A phenylalanine on a strand near the N terminus was the landmark of this site on ParE, the toxin of the parDE type II toxin-antitoxin system. Helical residues lay to one side of it, and further strands to the other.

The target sequence: MYQIFTANPKTEKILRKNIEFKQEIKNKLDKLKENPYKANNAHTLHGELKGKWTCWLGANIRAIYTINEKEKLIIIEAVGTHKIY

The starting nanobody, numbered sequentially along its chain: QVQLVESGGGLVQAGGSLRLSCAASGSSFSRRAFGWYRQAPGKQRELVAAITSKDRTYYADSVKGRFTISRGNAKNTVYLQMNSLSVEDTAVYYCAASNPSGGGGGGLSFGMAYWGQGTQVTVSS

The predicted pose of the binder on its target:
Amino acid sequence: MYQIFTANPKTEKILRKNIEFKQEIKNKLDKLKENPYKANNAHTLHGELKGKWTCWLGANIRAIYTINEKEKLIIIEAVGTHKIY
Amino acid sequence: QVQLVESGGGLVQAGGSLRLSCAASGSSFSRRAFGWYRQAPGKQRELVAAITSKDRTYYADSVKGRFTISRGNAKNTVYLQMNSLSVEDTAVYYCAASNPSGGGGGGLSFGMAYWGQGTQVTVSS
Repeated sequence: MYQIFTANPKTEKILRKNIEFKQEIKNKLDKLKENPYKANNAHTLHGELKGKWTCWLGANIRAIYTINEKEKLIIIEAVGTHKIY
Repeated sequence: QVQLVESGGGLVQAGGSLRLSCAASGSSFSRRAFGWYRQAPGKQRELVAAITSKDRTYYADSVKGRFTISRGNAKNTVYLQMNSLSVEDTAVYYCAASNPSGGGGGGLSFGMAYWGQGTQVTVSS
């Protein structure tokens, strides 16, 4: 099982606030920890975001993250609507 | 409730080294993840290094091979050894701690719940 970190406090604040409104987001994060390559419609990004992943968290919210497979870590770099791309 | 107090910051010449310490008071030290973040003037605070409750480590690309995070269980202290410092490493460094594993507030299993006040690191050329 992977462990999730956020890359910055603003991203963490956004996640905490959205979970207060919708428990579904917490469940999606738990699924991401099980398999960050497949859960929540995960897929890779291209262009300026090459090497990064995105997934759906529900409530019109998605995450951009990187995966450290050696250490089993997920680093969430942004959370929000489609504008985070 | 956890309190975090950073120390070890200061002025250092480029190429030099510093060791930061983060003394954690409160319970469940061994069940927490810890992180070092930094914030340069005009920039967003960013994760530099992290250590999990199982001693797995993460490093930002900008510091890999130069910085080492560790913890001392007997002293409830987290360390950041910073070598080969450059001017770009100048920032306020913050220690952060998660909630204990399996007990994230509001069901959260990630993120940092407690923050220190920060310690200034200044690298001169």

Every structure here was modelled, and every effect on binding was predicted from those interfaces rather than measured.

That phenylalanine, target Phe5, lay against binder Ala33 in CDR1, Ala50 and Thr52 in CDR2, and Met112 in CDR3. Also in CDR3, Phe110 nestled among target Ile4, Thr6, Leu15, Ile19 and Leu29, while the nanobody framework covered target Thr6 to Pro9. Each variant was built on the template, meaning the best design so far, and all mutations were in the binder.

With F34Y, Y58M and M112L, the variant ranked far below the template in predicted binding. Binder Tyr58 had rested on target Leu73 and Ile75, Met112 on Phe5, and Phe34 had just grazed Phe5. The variant could not be placed reliably, so the damaging change remained unidentified.

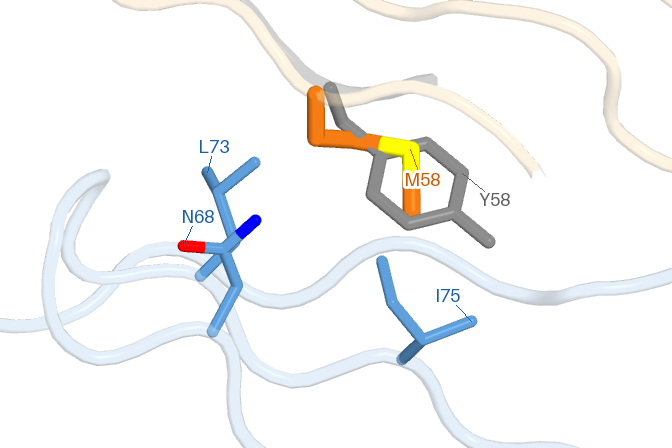
Y58M beside target Asn68, Leu73 and Ile75, with the old side chain gray, the new one orange and target residues blue. These views use one predicted model apiece and draw its polar contacts as dashes; the discussion ignores those that don't recur across predictions.

What A33H, A50S and L108I did was reduce predicted binding. Both alanines had touched target Phe5, and Leu108 had leaned on target Arg16. The new contacts were uncertain, but a bulky histidine and a polar serine may have suited the phenyl ring less well than methyl groups.

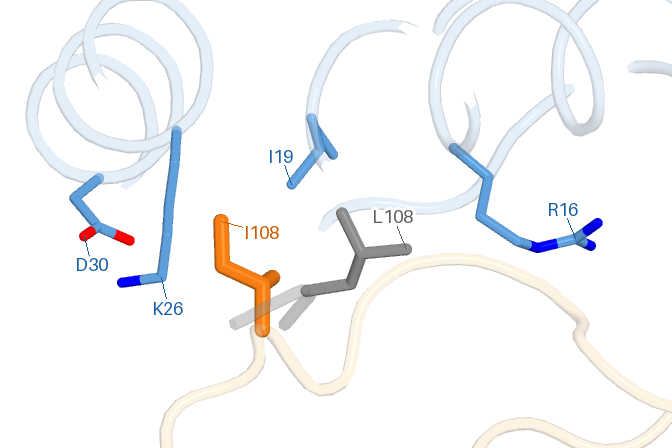
L108I with target Arg16, Ile19 and Lys26.

Here S109D, F110M and G111R lowered computed binding, leaving no dependable pose. Binder Ser109 had hydrogen-bonded to target Lys33. Aspartate could in principle pair with that lysine, but a flexible methionine perhaps filled the hydrophobic patch less well than the Phe110 ring.

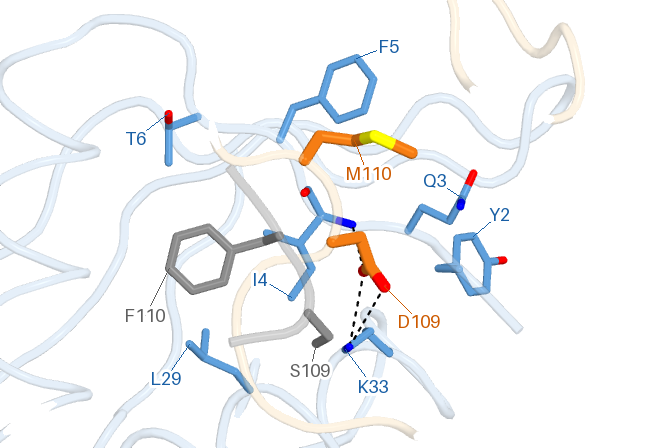
F110M and S109D with target Ile4, Leu29 and Lys33.

The modelled outcome of R56K, L108D and S109W was a loss of target engagement. Binder Arg56 had been marginal, whereas the other mutations put a charge in place of a packing leucine and removed the serine hydroxyl near target Lys33. Where the replacements settled was unclear.

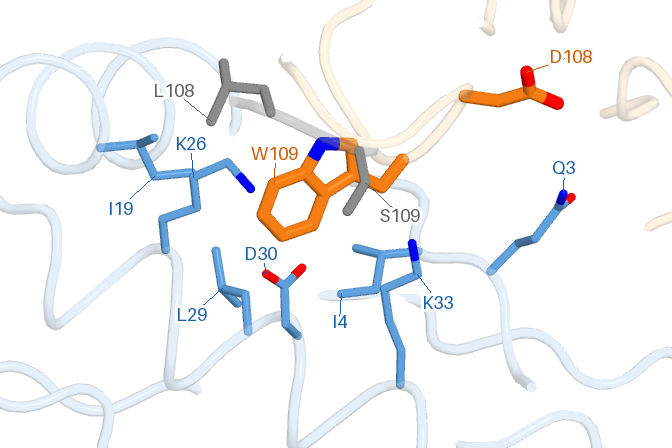
S109W and L108D with target Ile19, Lys26 and Lys33.

T52I, G106Y and L108K probably impaired binding, by the prediction, and gave no trustworthy pose. Binder Thr52 had fitted against target Gln3 and Phe5, while Gly106 had no steady partner. A lysine at 108 might have been repelled by target Arg16.

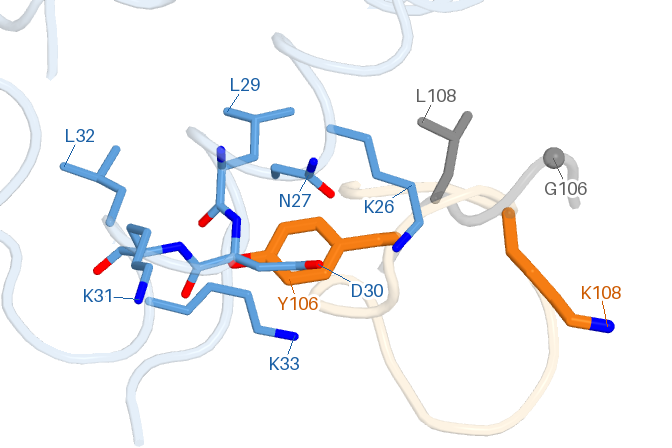
G106Y and L108K, laid onto the template's pose, near target Lys26, Asp30 and Lys33.

With G106R, F110M and G111Q, the binder was expected to fall far below the template. Its placement was doubtful, but again the ring that had met target Leu15 and Ile19 was gone. So was neighbouring Gly111, whose flexibility may have helped seat it.

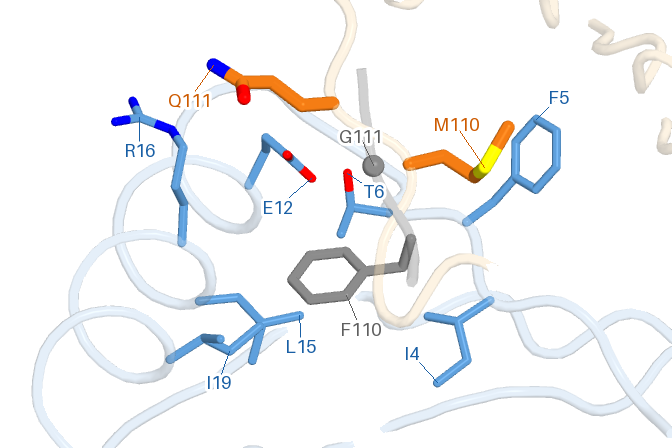
F110M and G111Q with target Ile4, Leu15 and Ile19.

The effect of T52I, G106D and M112N was to reduce modelled binding, with no clear docking arrangement. Binder Thr52 and Met112 had both bordered target Phe5, and a short, polar asparagine was plausibly a poor substitute for methionine there.

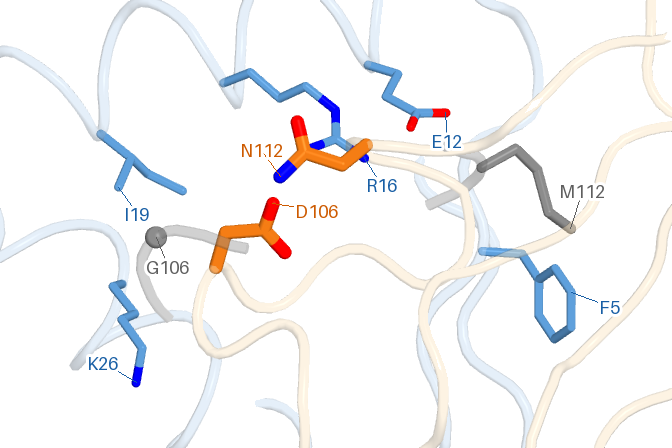
M112N and G106D, overlaid on the template's pose, with target Phe5, Glu12 and Arg16.

F34R, T52S and L108S lowered predicted binding. The serines trimmed side chains that had touched target Gln3, Phe5 and Arg16. Position 34 usually points into a nanobody's core, so arginine may also have disturbed the fold, though the complex was too uncertain to tell.

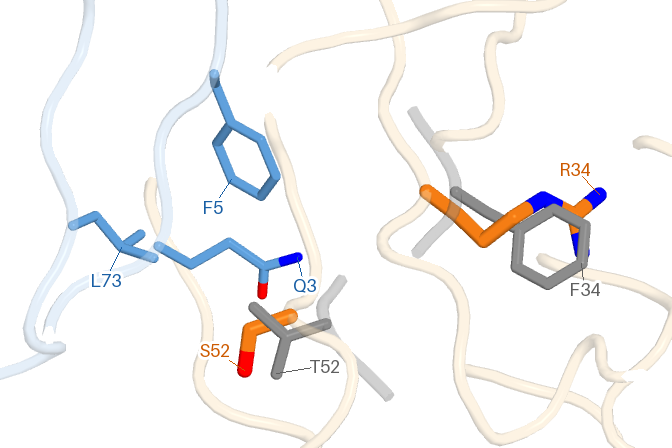
T52S and F34R with target Gln3, Phe5 and Leu73.

For G106W, G107W and F110V, the computed outcome was a large loss of engagement. The glycines had contributed little direct contact. No convincing pose emerged, but valine was probably too short to span target Ile4, Leu15 and Ile19, and adjacent tryptophans may have distorted the loop.

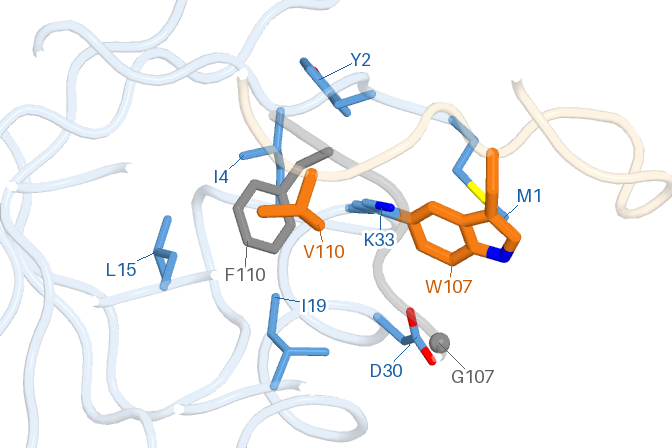
F110V and G107W with target Ile4, Leu15 and Ile19.

R56V, S109Q and A113W were predicted to impair binding, so the starting design remained the template. Binder Ala113 had only brushed target Glu12 and Arg16. Crowding there, or loss of the serine's bond to target Lys33, could have been responsible, but the new geometry was unresolved.

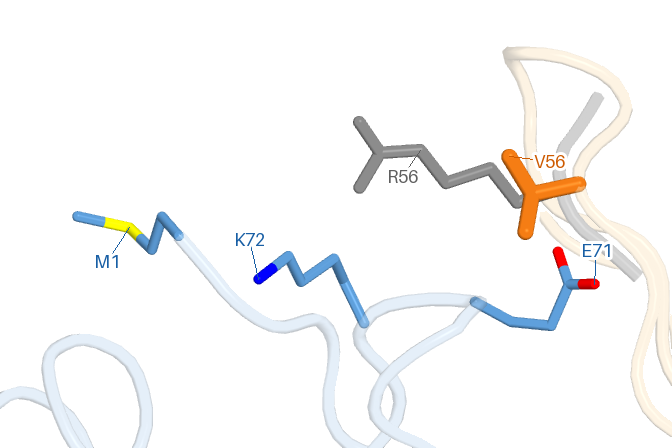
R56V with target Met1, Glu71 and Lys72.

With K54D, S98Y and G106K, the variant ranked above the template in predicted binding and replaced it. Binder Ser98 had made no steady contact, whereas Tyr98 reached target Phe5. That aromatic packing was the likeliest benefit, since Asp54 had no steady partner and Lys106 merely skimmed target Gln23 and Lys26, although no mutation was tested alone. Elsewhere, binder Arg56 gained hydrogen bonds to the backbone of target Glu71 and Lys72, and Tyr58 slipped off target Leu73.

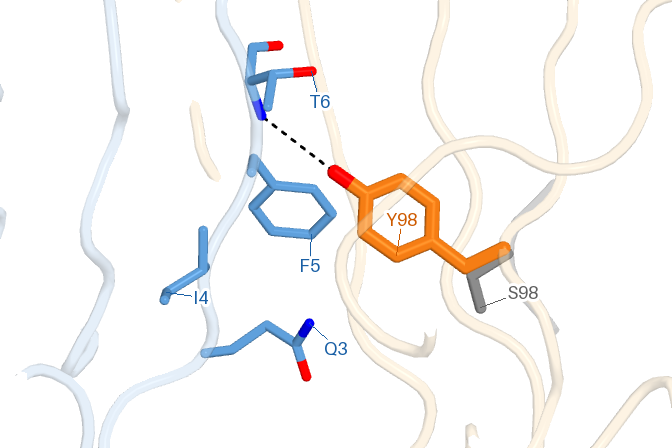
S98Y beside the target strand from Gln3 to Thr6.

What T52I, Y58F and Y98E did was sharply reduce expected binding, leaving no credible pose. Glutamate put a charge where Tyr98 had met target Phe5, presumably a poor match. Tyr58, which had lain on target Ile75, lost only its hydroxyl, while T52I again accompanied a decline.

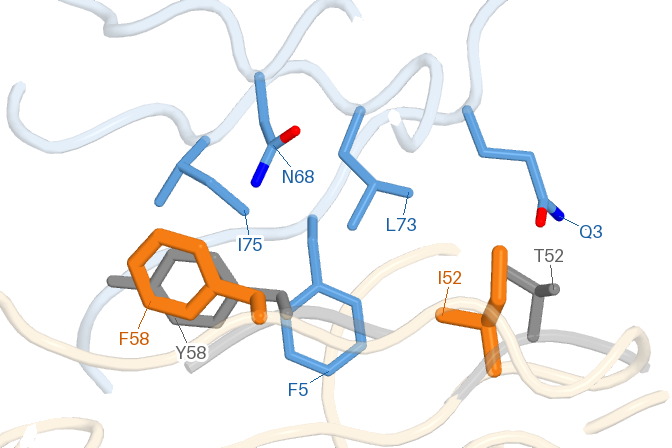
T52I and Y58F with target Gln3, Phe5 and Ile75.

Here I51V, T57A and Y58W lowered modelled binding. Binder Trp58 covered target Leu73 as well as Ile75, and Val51 stayed as peripheral as the isoleucine had been. However, the backbone hydrogen bond from position 57 to target Glu71 disappeared, as did the packing of binder Gln44 against target Asn8. The larger ring may have nudged the binder out of position.

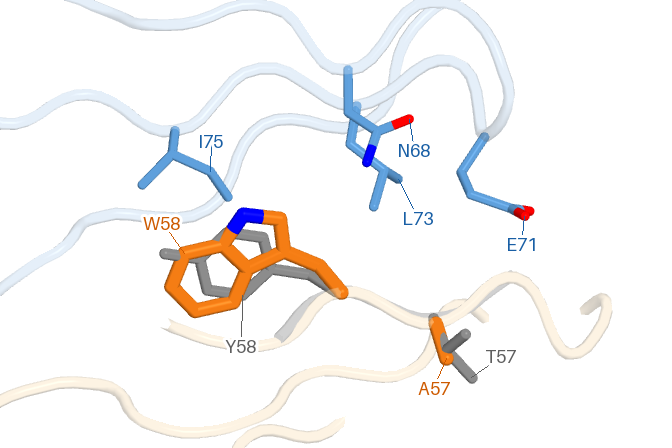
Y58W and T57A with target Glu71, Leu73 and Ile75.

The predicted outcome of Y58G, G105A and M112I was a large improvement in engagement, and this variant became the template. Binder Ile112 kept the backbone hydrogen bond to target Glu12 and added packing against it, though the bond to Arg16 went. Gly58 gave up target Ile75, and Ala105 lost the glycine's backbone bond to target Lys26.

Those local changes hardly explained the gain. Elsewhere, binder Arg56 added a hydrogen bond to target Gln3 and packing against Leu73, and binder Tyr37 traded its bond to target Thr6 for contact with Pro9. Removing the ring at 58 may have let the interface resettle, but the credit could not be divided.

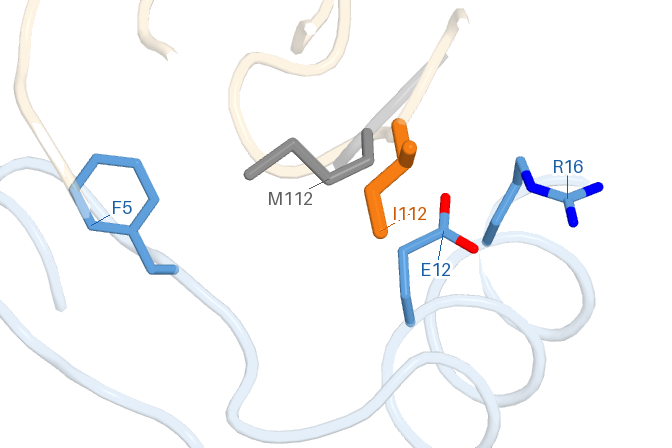
M112I with target Phe5, Glu12 and Arg16.

T57N, Y98P and L108V severely impaired computed binding, and the pose became unreliable. Proline removed the ring against target Phe5 and may have bent the base of CDR3. Valine shortened Leu108, which by then lay on target Ile19 and Lys26, while Thr57 had bonded to target Glu71 through its backbone.

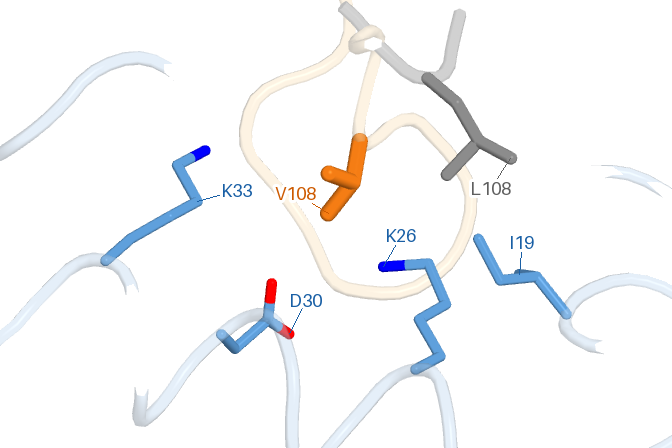
L108V with target Ile19 and Lys26.

With A33T, I51V and R56A, predicted binding fell far below the template's. No firm placement was found, but alanine could not have reproduced the reach of Arg56 to target Gln3, Glu71 and Lys72. Threonine at 33 may also have crowded target Phe5.

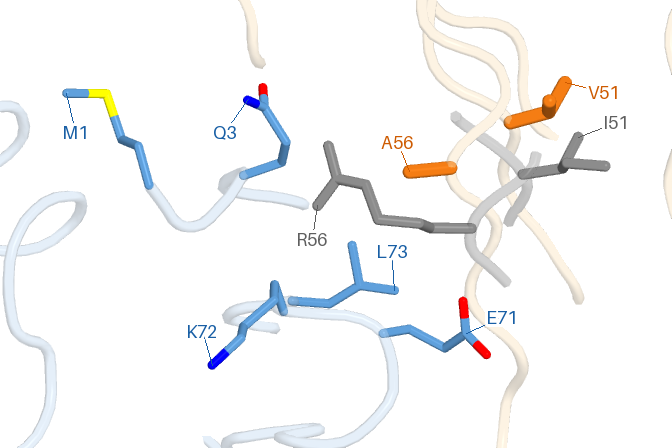
R56A and I51V with target Gln3, Glu71, Lys72 and Leu73.

What R56S, Y59L and Y98F did was greatly reduce modelled binding, with the new contacts left undefined. Binder Tyr59 had scarcely reached target Ile75, and Phe98 retained a ring for target Phe5. Losing the arginine's hydrogen bonds therefore seemed the most plausible cause.

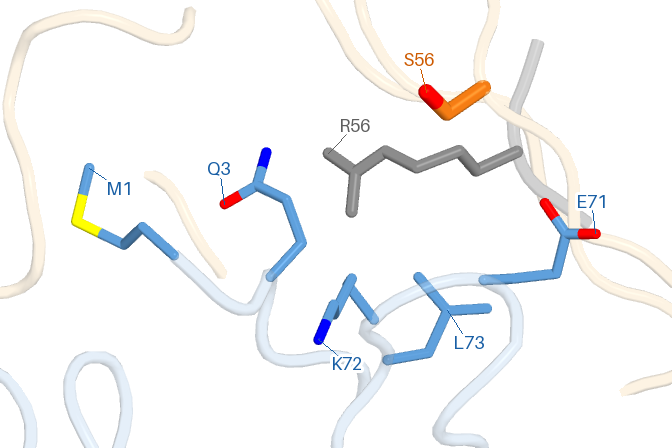
R56S with target Gln3, Glu71 and Lys72.

The best design overall carried K54D, Y58G, S98Y, G105A, G106K and M112I. It was predicted to bind far better than the start, through a confidently modelled interface.

Its sequence: QVQLVESGGGLVQAGGSLRLSCAASGSSFSRRAFGWYRQAPGKQRELVAAITSDDRTGYADSVKGRFTISRGNAKNTVYLQMNSLSVEDTAVYYCAAYNPSGGGAKGLSFGIAYWGQGTQVTVSS

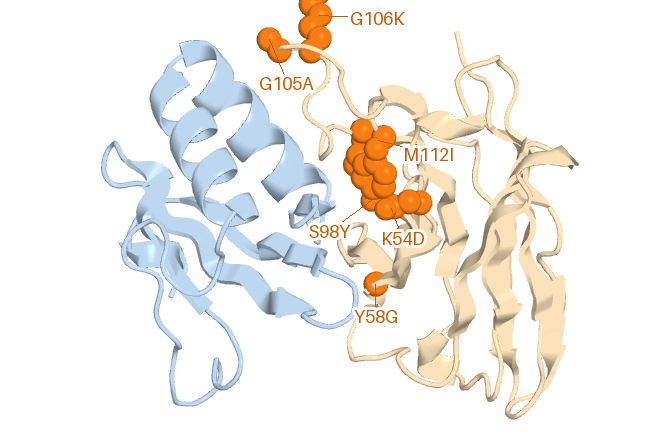
The whole final complex, with the target pale blue, the binder pale orange and side chains that differ from the start as orange spheres.

The predictions favored a binder that enclosed target Phe5 with small side chains at 33, 50 and 52 and a tyrosine at 98. They favored Phe110 in the hydrophobic patch of target Ile4, Leu15, Ile19 and Leu29, flanked by aliphatic Leu108 and Ile112. On the other side, they favored the long hydrogen-bond donor Arg56 reaching target Gln3 and the backbone of Glu71 and Lys72, with Thr57 retained and no need for bulk at 58. Framework Tyr37, Gln44, Arg45, Leu47 and Trp115 held target Ala7 to Pro9, but were never varied.

The changes to avoid were shortening Arg56, removing the ring at 98 or 110, replacing Leu108, and adding bulk at 33 or charge beside target Phe5. Because mutations always came in groups, each of these preferences remained an inference.